# Fitting an antibody to a helical surface of mixed chemistry

How does an antibody cover a greasy patch when charged side chains lie right beside it? Hydrophobic groups gain from being buried, while charged groups need either water or a suitable partner. This is the problem posed by a helical site on a Methylobacterium protein of unassigned function. All structures and binding effects described here are computed estimates, and none has been tested by experiment.

Target sequence: MTGGTISFAEARRRLDEAHAAEMKRGLELIGGIVRQVAEAQGITVEDARTLMAPKIAEQIAAMNELHRLAVIDLEVLAEEGPNPRDM

Starting antibody Fv: VH: EVQLVESGGGVVQPGGSLRLSCAASGFDNFLQLYHWVRQAPGKGLEWVSVIITLVGSTYYADSVKGRFSISRDDSKNSLYLQMNSLRTEDTALYYCAKSREEYDDSGRLNGLAIDVWGQGTTVTVSS VL: QSVLTQPPSASGTPGQRVTISCSGSSSNIGRFAVNWYQQLPGTAPKLLIYSNNKRPSGVPDRFSGSKSGTSASLAISGLQSEDEADYYCAALARAVIVVFGGGTKLTVL

Structure prediction before any mutation:
């Protein structure tokens, strides 16, 4: 089993790093959508962001909840997997 | 209103490959979850895969993991399912579908309701 | 085969109430909401019940859902001939992984 498995701590760290990268990319893409809405509606970017704030908050909450579920899934696998003591 | 139209099904030998497409009308660039669900002849529904747009994360059923790959072209309103190393048990009608997140009273994500379905594209794997 | 267990068939006469059970485990129905899908012959599935007991717009109130522990139930009151269809329960099992029941063929006699 040497060289082919990683610890739970390392797996969790990788999952958290992937989530951080996904959040950054997602927020950049949302920023692009806000600018497209502003342009299409002839309003400022600030006004478009205010109009879209509830939708943006929903997006952030969804990404965070998907991460929370992924962490729980990792914890379950660490308990039930082939190496319960060493994920 | 989102509408989904699948294409790319066909007849292929075991070990072969196919790529399914799903054209989505009304697609927006916010986070959306798109699924492939299949139904073998005379059998029930089997979930296959999901892609979370915006962030690009993918998940697969154990029965297809390592053989199938779901993807999205960022420049198009299209999703794909690349199917490799096909087996006779992969024979099915393949649906493209979209879900909506469900939350409990505490605001925790607790489900995915698949509220938009295409009409399906048929894959037959046979010698 | 299927992660969630449903009876393979159910039947009733017009006007009766029928129920369709769905049995899972603590890792799916015990943690996550149950959805129900109706599949009329030759058609794609349609969302019938979500969040255990809520109906999408256009679904009559004679369809109802419930959940207790690791089990769920779909009830159809005032049964009509057009209710003849296959019915599937579904829930999350892990993260965003969806599992379906094996399906119940409902016959209206």
């Amino acid at each position: 089993m040497t060289g082919g498995t990683i610890s739970f701590a390392e797996a969790r760290r990788r999952l958290d790093e992937a989530h951080a990268a996904e959040m950054k990319r997602g927020l950049e893409l949302i920023g692009g959508i806000v600018r497209q809405v502003a342009e299409a509606q002839g309003i400022t970017v600030e006004d478009a962001r205010t109009l879209m704030a509830p939708k943006i908050a929903e997006q952030i909450a969804a990404m965070n909840e998907l991460h929370r579920l992924a962490v729980i899934d990792l914890e379950v696998l660490a308990e039930e997997g082939p190496n319960p003591r060493d994920m | 209103e989102v509408q989904l139209v699948e294409s790319g099904g066909g007849v292929v030998q075991p070990g072969g490959s196919l790529r399914l497409s799903c054209a989505a009308s009304g697609f927006d660039n916010f986070l959306q979850l798109y699924h492939w669900v299949r139904q073998a002849p005379g059998k029930g529904l089997e979930w296959v895969s999901v892609i979370i747009t915006l962030v690009g994360s993918t998940y697969y059923a154990d029965s297809v993991k390592g053989r199938f790959s779901i993807s999205r072209d960022d420049s198009k309103n299209s999703l794909y399912l690349q199917m490799n190393s096909l087996r006779t048990e992969d024979t099915a009608l393949y649906y493209c579908a979209k879900s909506r997140e469900e939350y409990d009273d505490s605001g925790r994500l607790n489900g995915l309701a698949i509220d938009v379905w295409g009409q399906g594209t048929t894959v037959t794997v046979s010698s | 085969q299927s992660v969630l267990t449903q009876p393979p068939s159910a039947s009733g006469t017009p006007g009766q109430r029928v129920t369709i059970s769905c049995s899972g485990s603590s890792s799916n129905i015990g943690r996550f909401a149950v959805n129900w899908y109706q599949q009329l012959p030759g058609t794609a599935p349609k969302l019938l019940i979500y969040s255990n007991n809520k109906r999408p717009s256009g679904v009559p109130d004679r369809f109802s859902g419930s959940k207790s522990g690791t089990s769920a139930s779909l009830a159809i009151s005032g049964l009509q001939s057009e209710d003849e269809a296959d019915y599937y329960c579904a829930a999350l099992a892990r993260a965003v992984i969806v599992v379906f029941g094996g399906g119940t063929k409902l016959t209206v006699l």

Binder residues carry the prefix VH or VL, and those without a prefix belong to the target. Numbering runs sequentially along each chain.

In the starting model, VH F30 lies against I33, M52, K55 and Q59, while VH L54 covers G26, L29, I30 and M63. VH L109 meets E65, L66 and L69, and VL R94 rests on D73. Each trial is compared with the baseline, the best design so far.

## The heavy-chain loops around E22 and Q59

Does VH N29Y/S57R favour or disfavour binding? It is predicted to disfavour it. In the baseline, VH N29 touches I33 and VH S57 hydrogen-bonds to E22. Arginine might seem a natural partner for glutamate, but this variant cannot be placed reliably on the target, so its contacts offer no explanation.

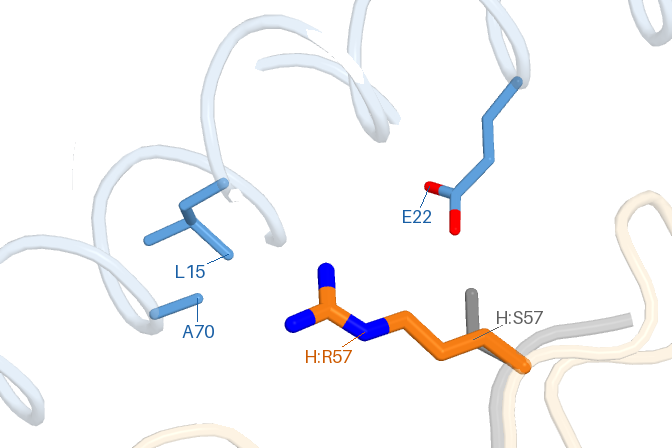
VH S57R is overlaid on the baseline pose near L15, E22 and A70, with the old side chain gray, the new one orange and target residues blue. Here and below, any dashes link polar atoms that lie close in one sampled model; the discussion ignores those that don't recur across predictions.

Would VH V55A/S57H be preferred over the baseline? No, the baseline is expected to bind better. VH V55 sits against E22 and M63, and alanine would cover less of them, while histidine replaces the serine bonded to E22. The variant has no dependable pose, and either substitution could be responsible.

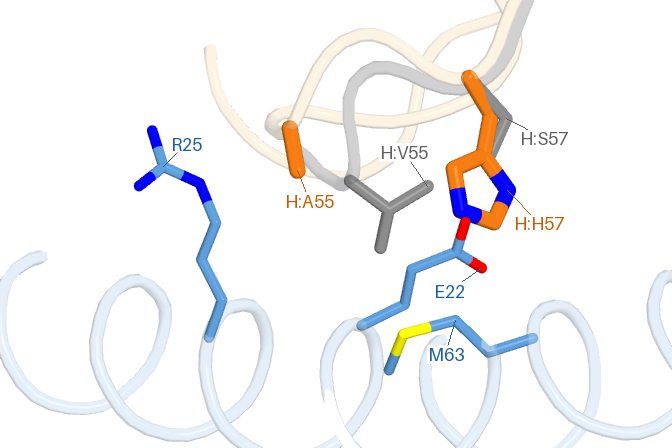
VH V55A/S57H is overlaid on the baseline pose beside E22, R25 and M63.

Suppose you need a binder at least as good as the baseline. Does VH F30E/Y103F clear that bar? No, it is predicted to fall short, with no clear binding arrangement. VH Y103 only grazes A62 and E65, so the likelier cost is trading the broadly packed VH F30 ring for a charge beside I33 and M52.

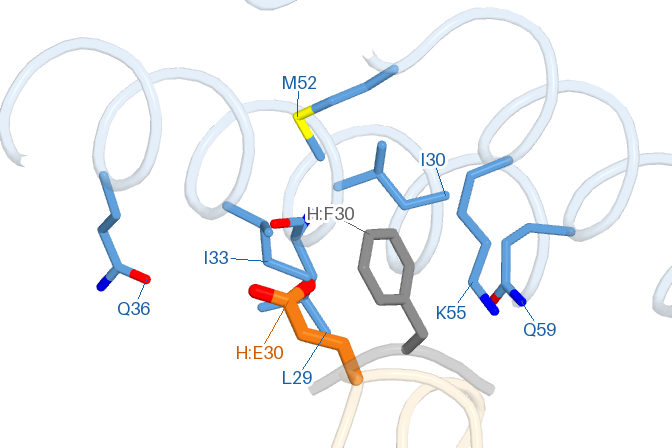
VH F30E is overlaid on the baseline pose among I33, M52, K55 and Q59.

Does VH L31I/S57H help or hinder binding? In the prediction it does neither, so the baseline stays. VH I31 keeps the backbone hydrogen bond to Q59 but leans on Q59 instead of A62. VH H57 both hydrogen-bonds to E22 and rests against it. Elsewhere, VH R108 gains contact with E65, while packing against I30, L66 and L69 is lost. Histidine is tolerated here, which casts suspicion on VH V55A in the earlier pair.

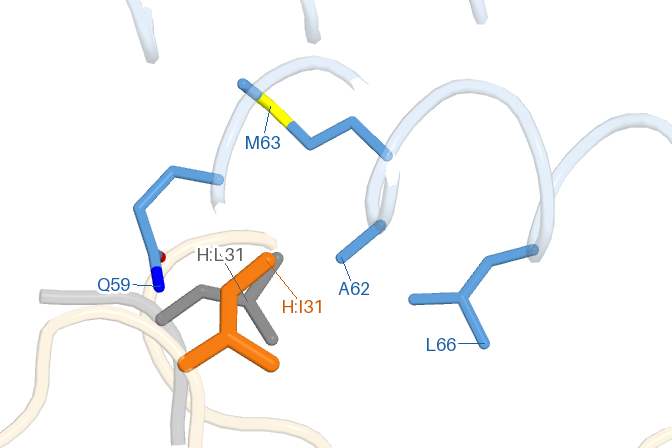
VH L31I is shown with Q59, A62, M63 and L66.

## The hydrophobic patch around I33 and M63

Would VH N29W/F30W engage the target better than the baseline? No, its predicted binding is far worse. Both original side chains touch I33, and the variant has no trustworthy placement. Adjacent indole rings may be too bulky for this stretch of CDR-H1, even though their chemistry suits a greasy surface.

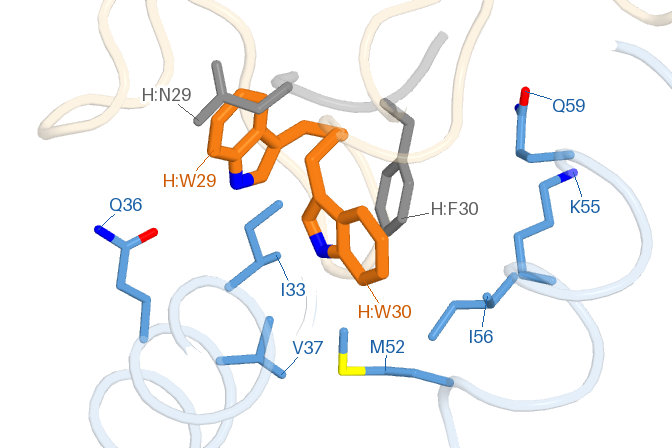
VH N29W/F30W is shown near I33, M52, K55 and Q59.

Is VH L54E/S57D at least a match for the baseline? No, it is computed to fall far short. No reliable pose emerges, but the old contacts suggest two problems. Glutamate puts a charge where VH L54 covers nonpolar residues, and aspartate puts a negative charge where VH S57 bonds to the equally negative E22.

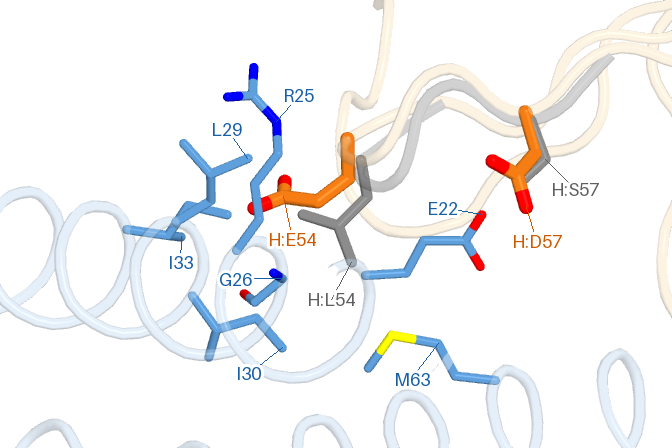
VH L54E/S57D is overlaid on the baseline pose near E22, L29, I30 and M63.

Does VH N29R/VL V96W favour or disfavour binding? It strongly disfavours predicted binding, and the docking is uncertain. Arginine brings a charge to the contact with I33. Tryptophan adds considerable bulk where VL V96 only brushes L66, and a light contact need not mean there is room to spare.

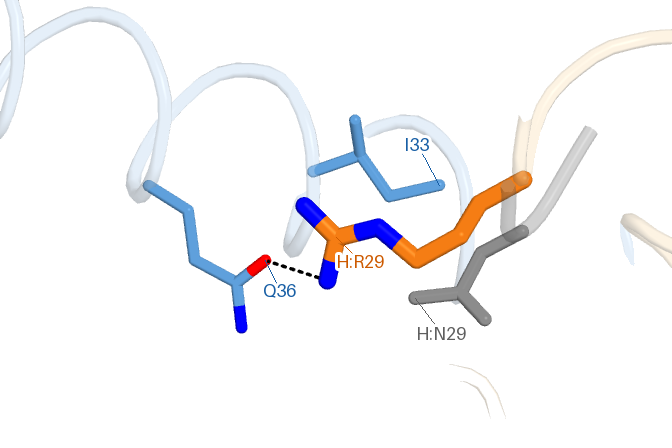
VH N29R is shown beside I33 and Q36.

Would you choose VH L54V/VL F32Y over the baseline? No, the baseline is expected to bind far better. Valine may be too short to span the patch under VH L54, and tyrosine adds a hydroxyl to the ring lying on L69. Without a credible pose these remain guesses, but even conservative substitutions can be costly.

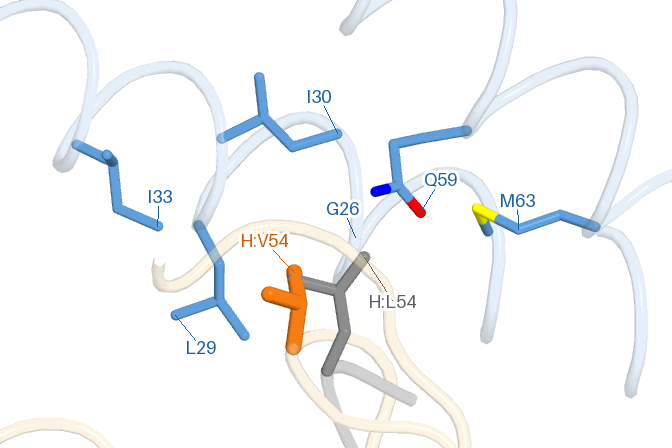
VH L54V is shown with G26, L29, I30 and M63.

## The surface from E22 across to L66

Does VH L31M/V55I meet the standard set by the baseline? Yes, and it is predicted to surpass it. VH M31 retains the Q59 backbone bond and the A62 contact while also reaching L66. VH I55 still covers E22 and M63 and adds a backbone hydrogen bond to R25. Elsewhere, VL R31 gains a salt bridge with D73, and VH L109 loses contact with L66. A little more nonpolar reach plausibly improves the fit, and both substitutions enter the baseline.

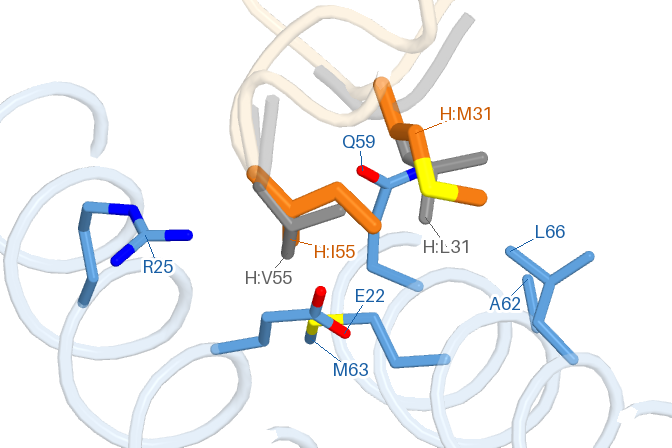
VH L31M/V55I is shown with E22, R25, Q59, A62, M63 and L66.

On this baseline, does VH N29Y/S57R help or hinder binding? It is predicted to hinder it greatly. The original residues still touch I33 and bond to E22, whereas the variant again lacks a settled pose. An opposite charge nearby is evidently no guarantee of a gain.

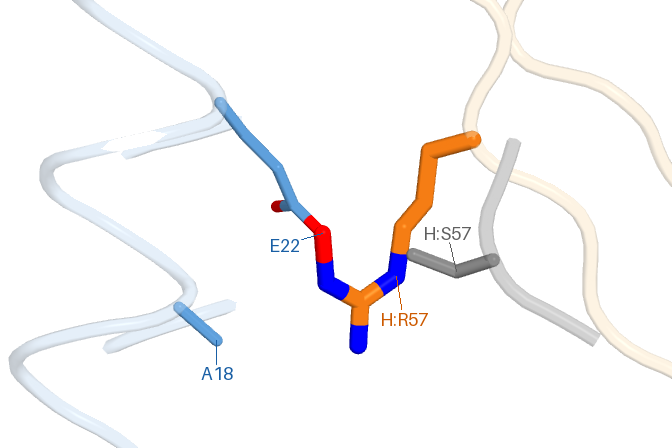
VH S57R is shown near A18 and E22.

Would VH F30Q/M31T be preferred for engaging the target? No, the baseline is modelled as a far better binder. The variant's position is unresolved. Glutamine removes the aromatic face against I33 and M52, and threonine probably cannot match methionine's reach to L66, so lost hydrophobic coverage is a reasonable inference.

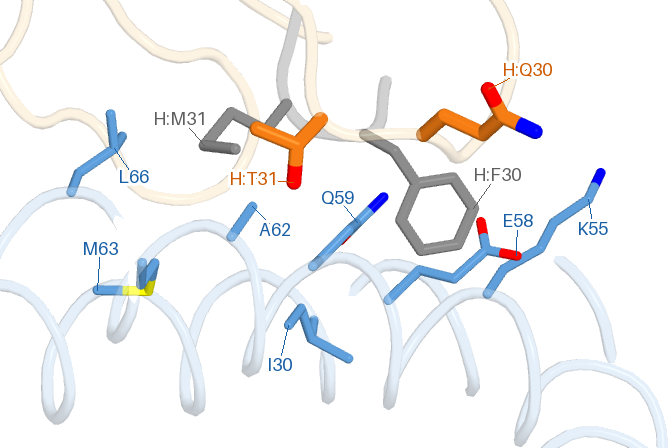
VH F30Q/M31T is shown with K55, Q59, A62 and L66.

Does VH L54E/I55W hold its own against the baseline? No, its predicted binding is weaker. The antibody adopts a different pose, in which VH E54 has no lasting contact and VH W55 lies on L66. These positions abandon G26, L29 and I30, along with E22, R25 and M63, perhaps because the old arrangement cannot accommodate the added charge and bulk.

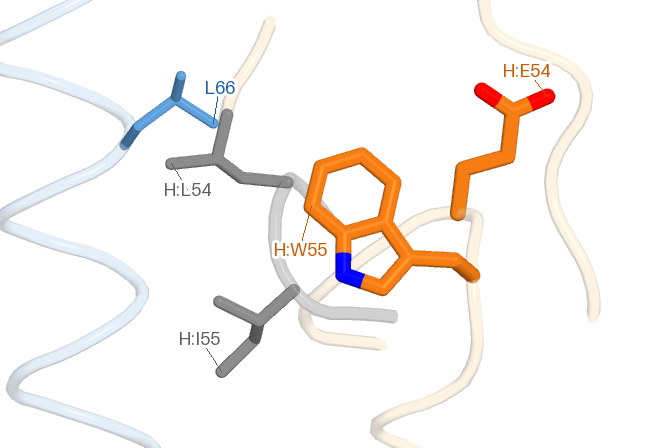
VH L54E/I55W is shown near L66, with the baseline binder overlaid on the variant's pose.

## L66 and the acidic residues D73 and E22

Does VH M31L/VL R94S favour or disfavour binding? It is computed to disfavour it sharply, leaving no convincing pose. Leucine returns to a position from which it did not originally pack against L66, and serine removes the long, positive side chain resting on D73. Both losses could contribute.

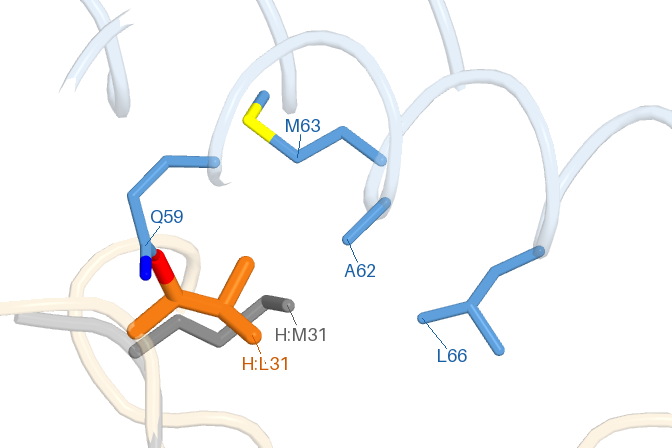
VH M31L is shown with Q59, A62, M63 and L66.

Would VH L33F/I52V be preferred over the baseline? Yes, it is expected to bind better. VH L33 has no consistent target contact, but phenylalanine reaches L66, and the smaller VH V52 keeps the existing contact with that same leucine. Trimming one side chain may make room for the other, although neither is tested alone. Both are carried forward.

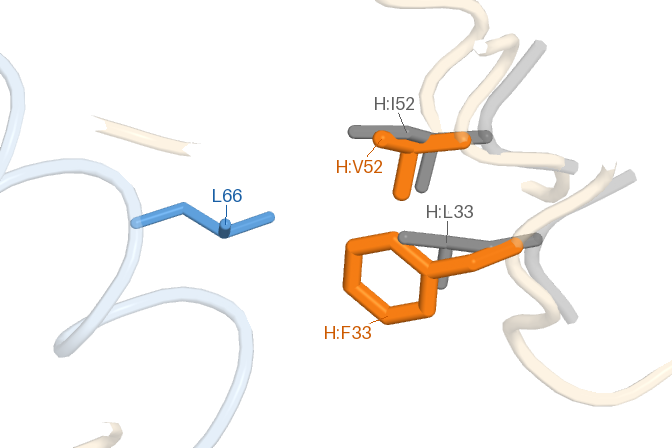
VH L33F/I52V is shown around L66.

Is VH N29Q/VL R94D at least as good as this baseline? No, it falls far short in the prediction and cannot be positioned with confidence. Glutamine lengthens the amide side chain next to I33, while aspartate reverses the charge facing D73. Repulsion between the carboxylates is the more obvious suspect, though the pair does not isolate it.

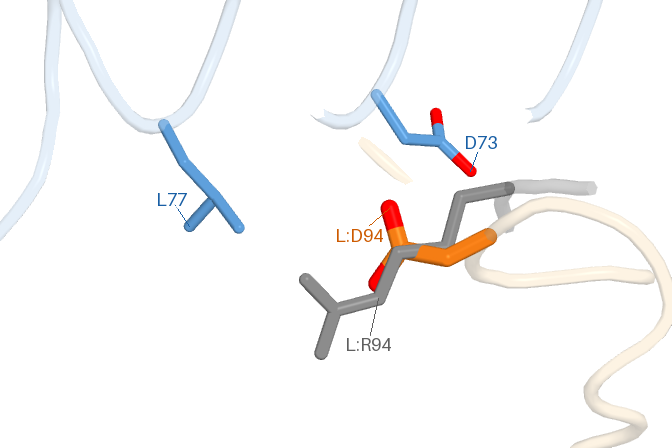
VL R94D is shown beside D73 and L77.

With VH F33 and VH V52 in place, does VH N29Y/S57R help or hinder binding? It is predicted to help, and the pair joins the baseline. VH Y29 keeps the I33 contact. VH R57 replaces serine's hydrogen bond with a salt bridge to E22, lies against L66 and hydrogen-bonds to its backbone. Only VH L33F/I52V separates this trial from the previous one with the same pair, so repacking around L66 may be what lets arginine fit.

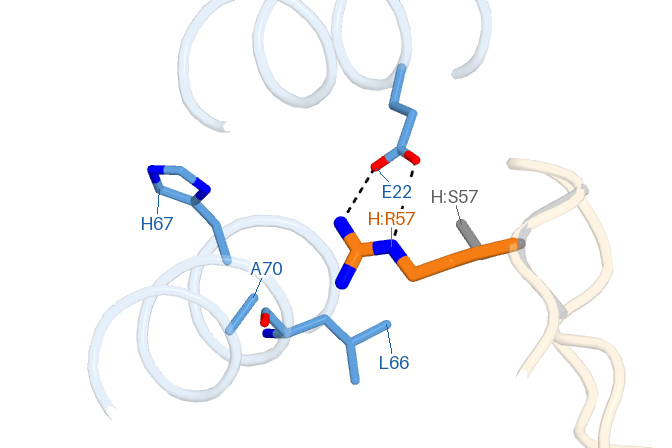
VH S57R is shown with E22, L66, H67 and A70.

## The whole interface

The best design carries VH N29Y/L31M/L33F/I52V/V55I/S57R and an unchanged VL. It is predicted to bind far better than the start, with moderate confidence in the modelled interface.

Its sequence: VH: EVQLVESGGGVVQPGGSLRLSCAASGFDYFMQFYHWVRQAPGKGLEWVSVIVTLIGRTYYADSVKGRFSISRDDSKNSLYLQMNSLRTEDTALYYCAKSREEYDDSGRLNGLAIDVWGQGTTVTVSS VL: QSVLTQPPSASGTPGQRVTISCSGSSSNIGRFAVNWYQQLPGTAPKLLIYSNNKRPSGVPDRFSGSKSGTSASLAISGLQSEDEADYYCAALARAVIVVFGGGTKLTVL

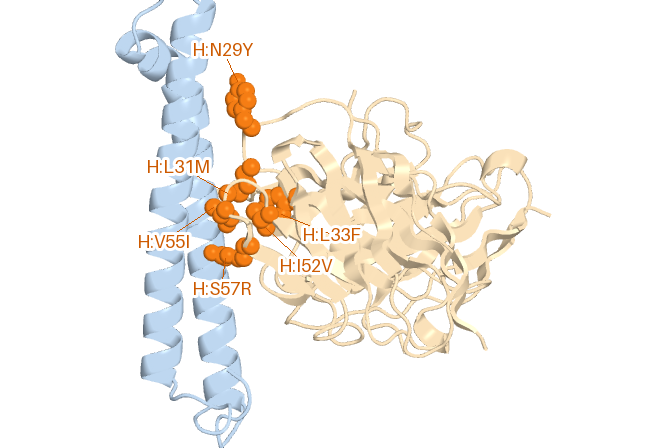
The whole complex shows the target in pale blue and the binder in pale orange, with side chains that differ from the start as orange spheres.

What, then, does this target want? The predictions favour a fitted hydrophobic centre: phenylalanine at VH 30 against K55 and Q59, leucine at VH 54 over G26, L29 and I30, and isoleucine at VH 55 against E22 and M63. Around L66 they favour flexible methionine at VH 31 and an aromatic ring at VH 33, accompanied by the smaller valine at VH 52. Backbone hydrogen bonds from VH M31 to Q59 and VH L109 to E65 support this packing.

At the acidic edges they favour arginine, at VL 94 beside D73 and at VH 57 beside E22. The latter, paired with tyrosine at VH 29, pays off only after the repacking around L66, so a rejected pair can deserve another look once its surroundings change.

The predictions argue against acidic side chains on the greasy patch or facing E22 and D73, against shortening VH 54 or VH 55, and against tryptophan at the positions tried. Because every trial changes two residues, these preferences are firmer for combinations than for any single substitution.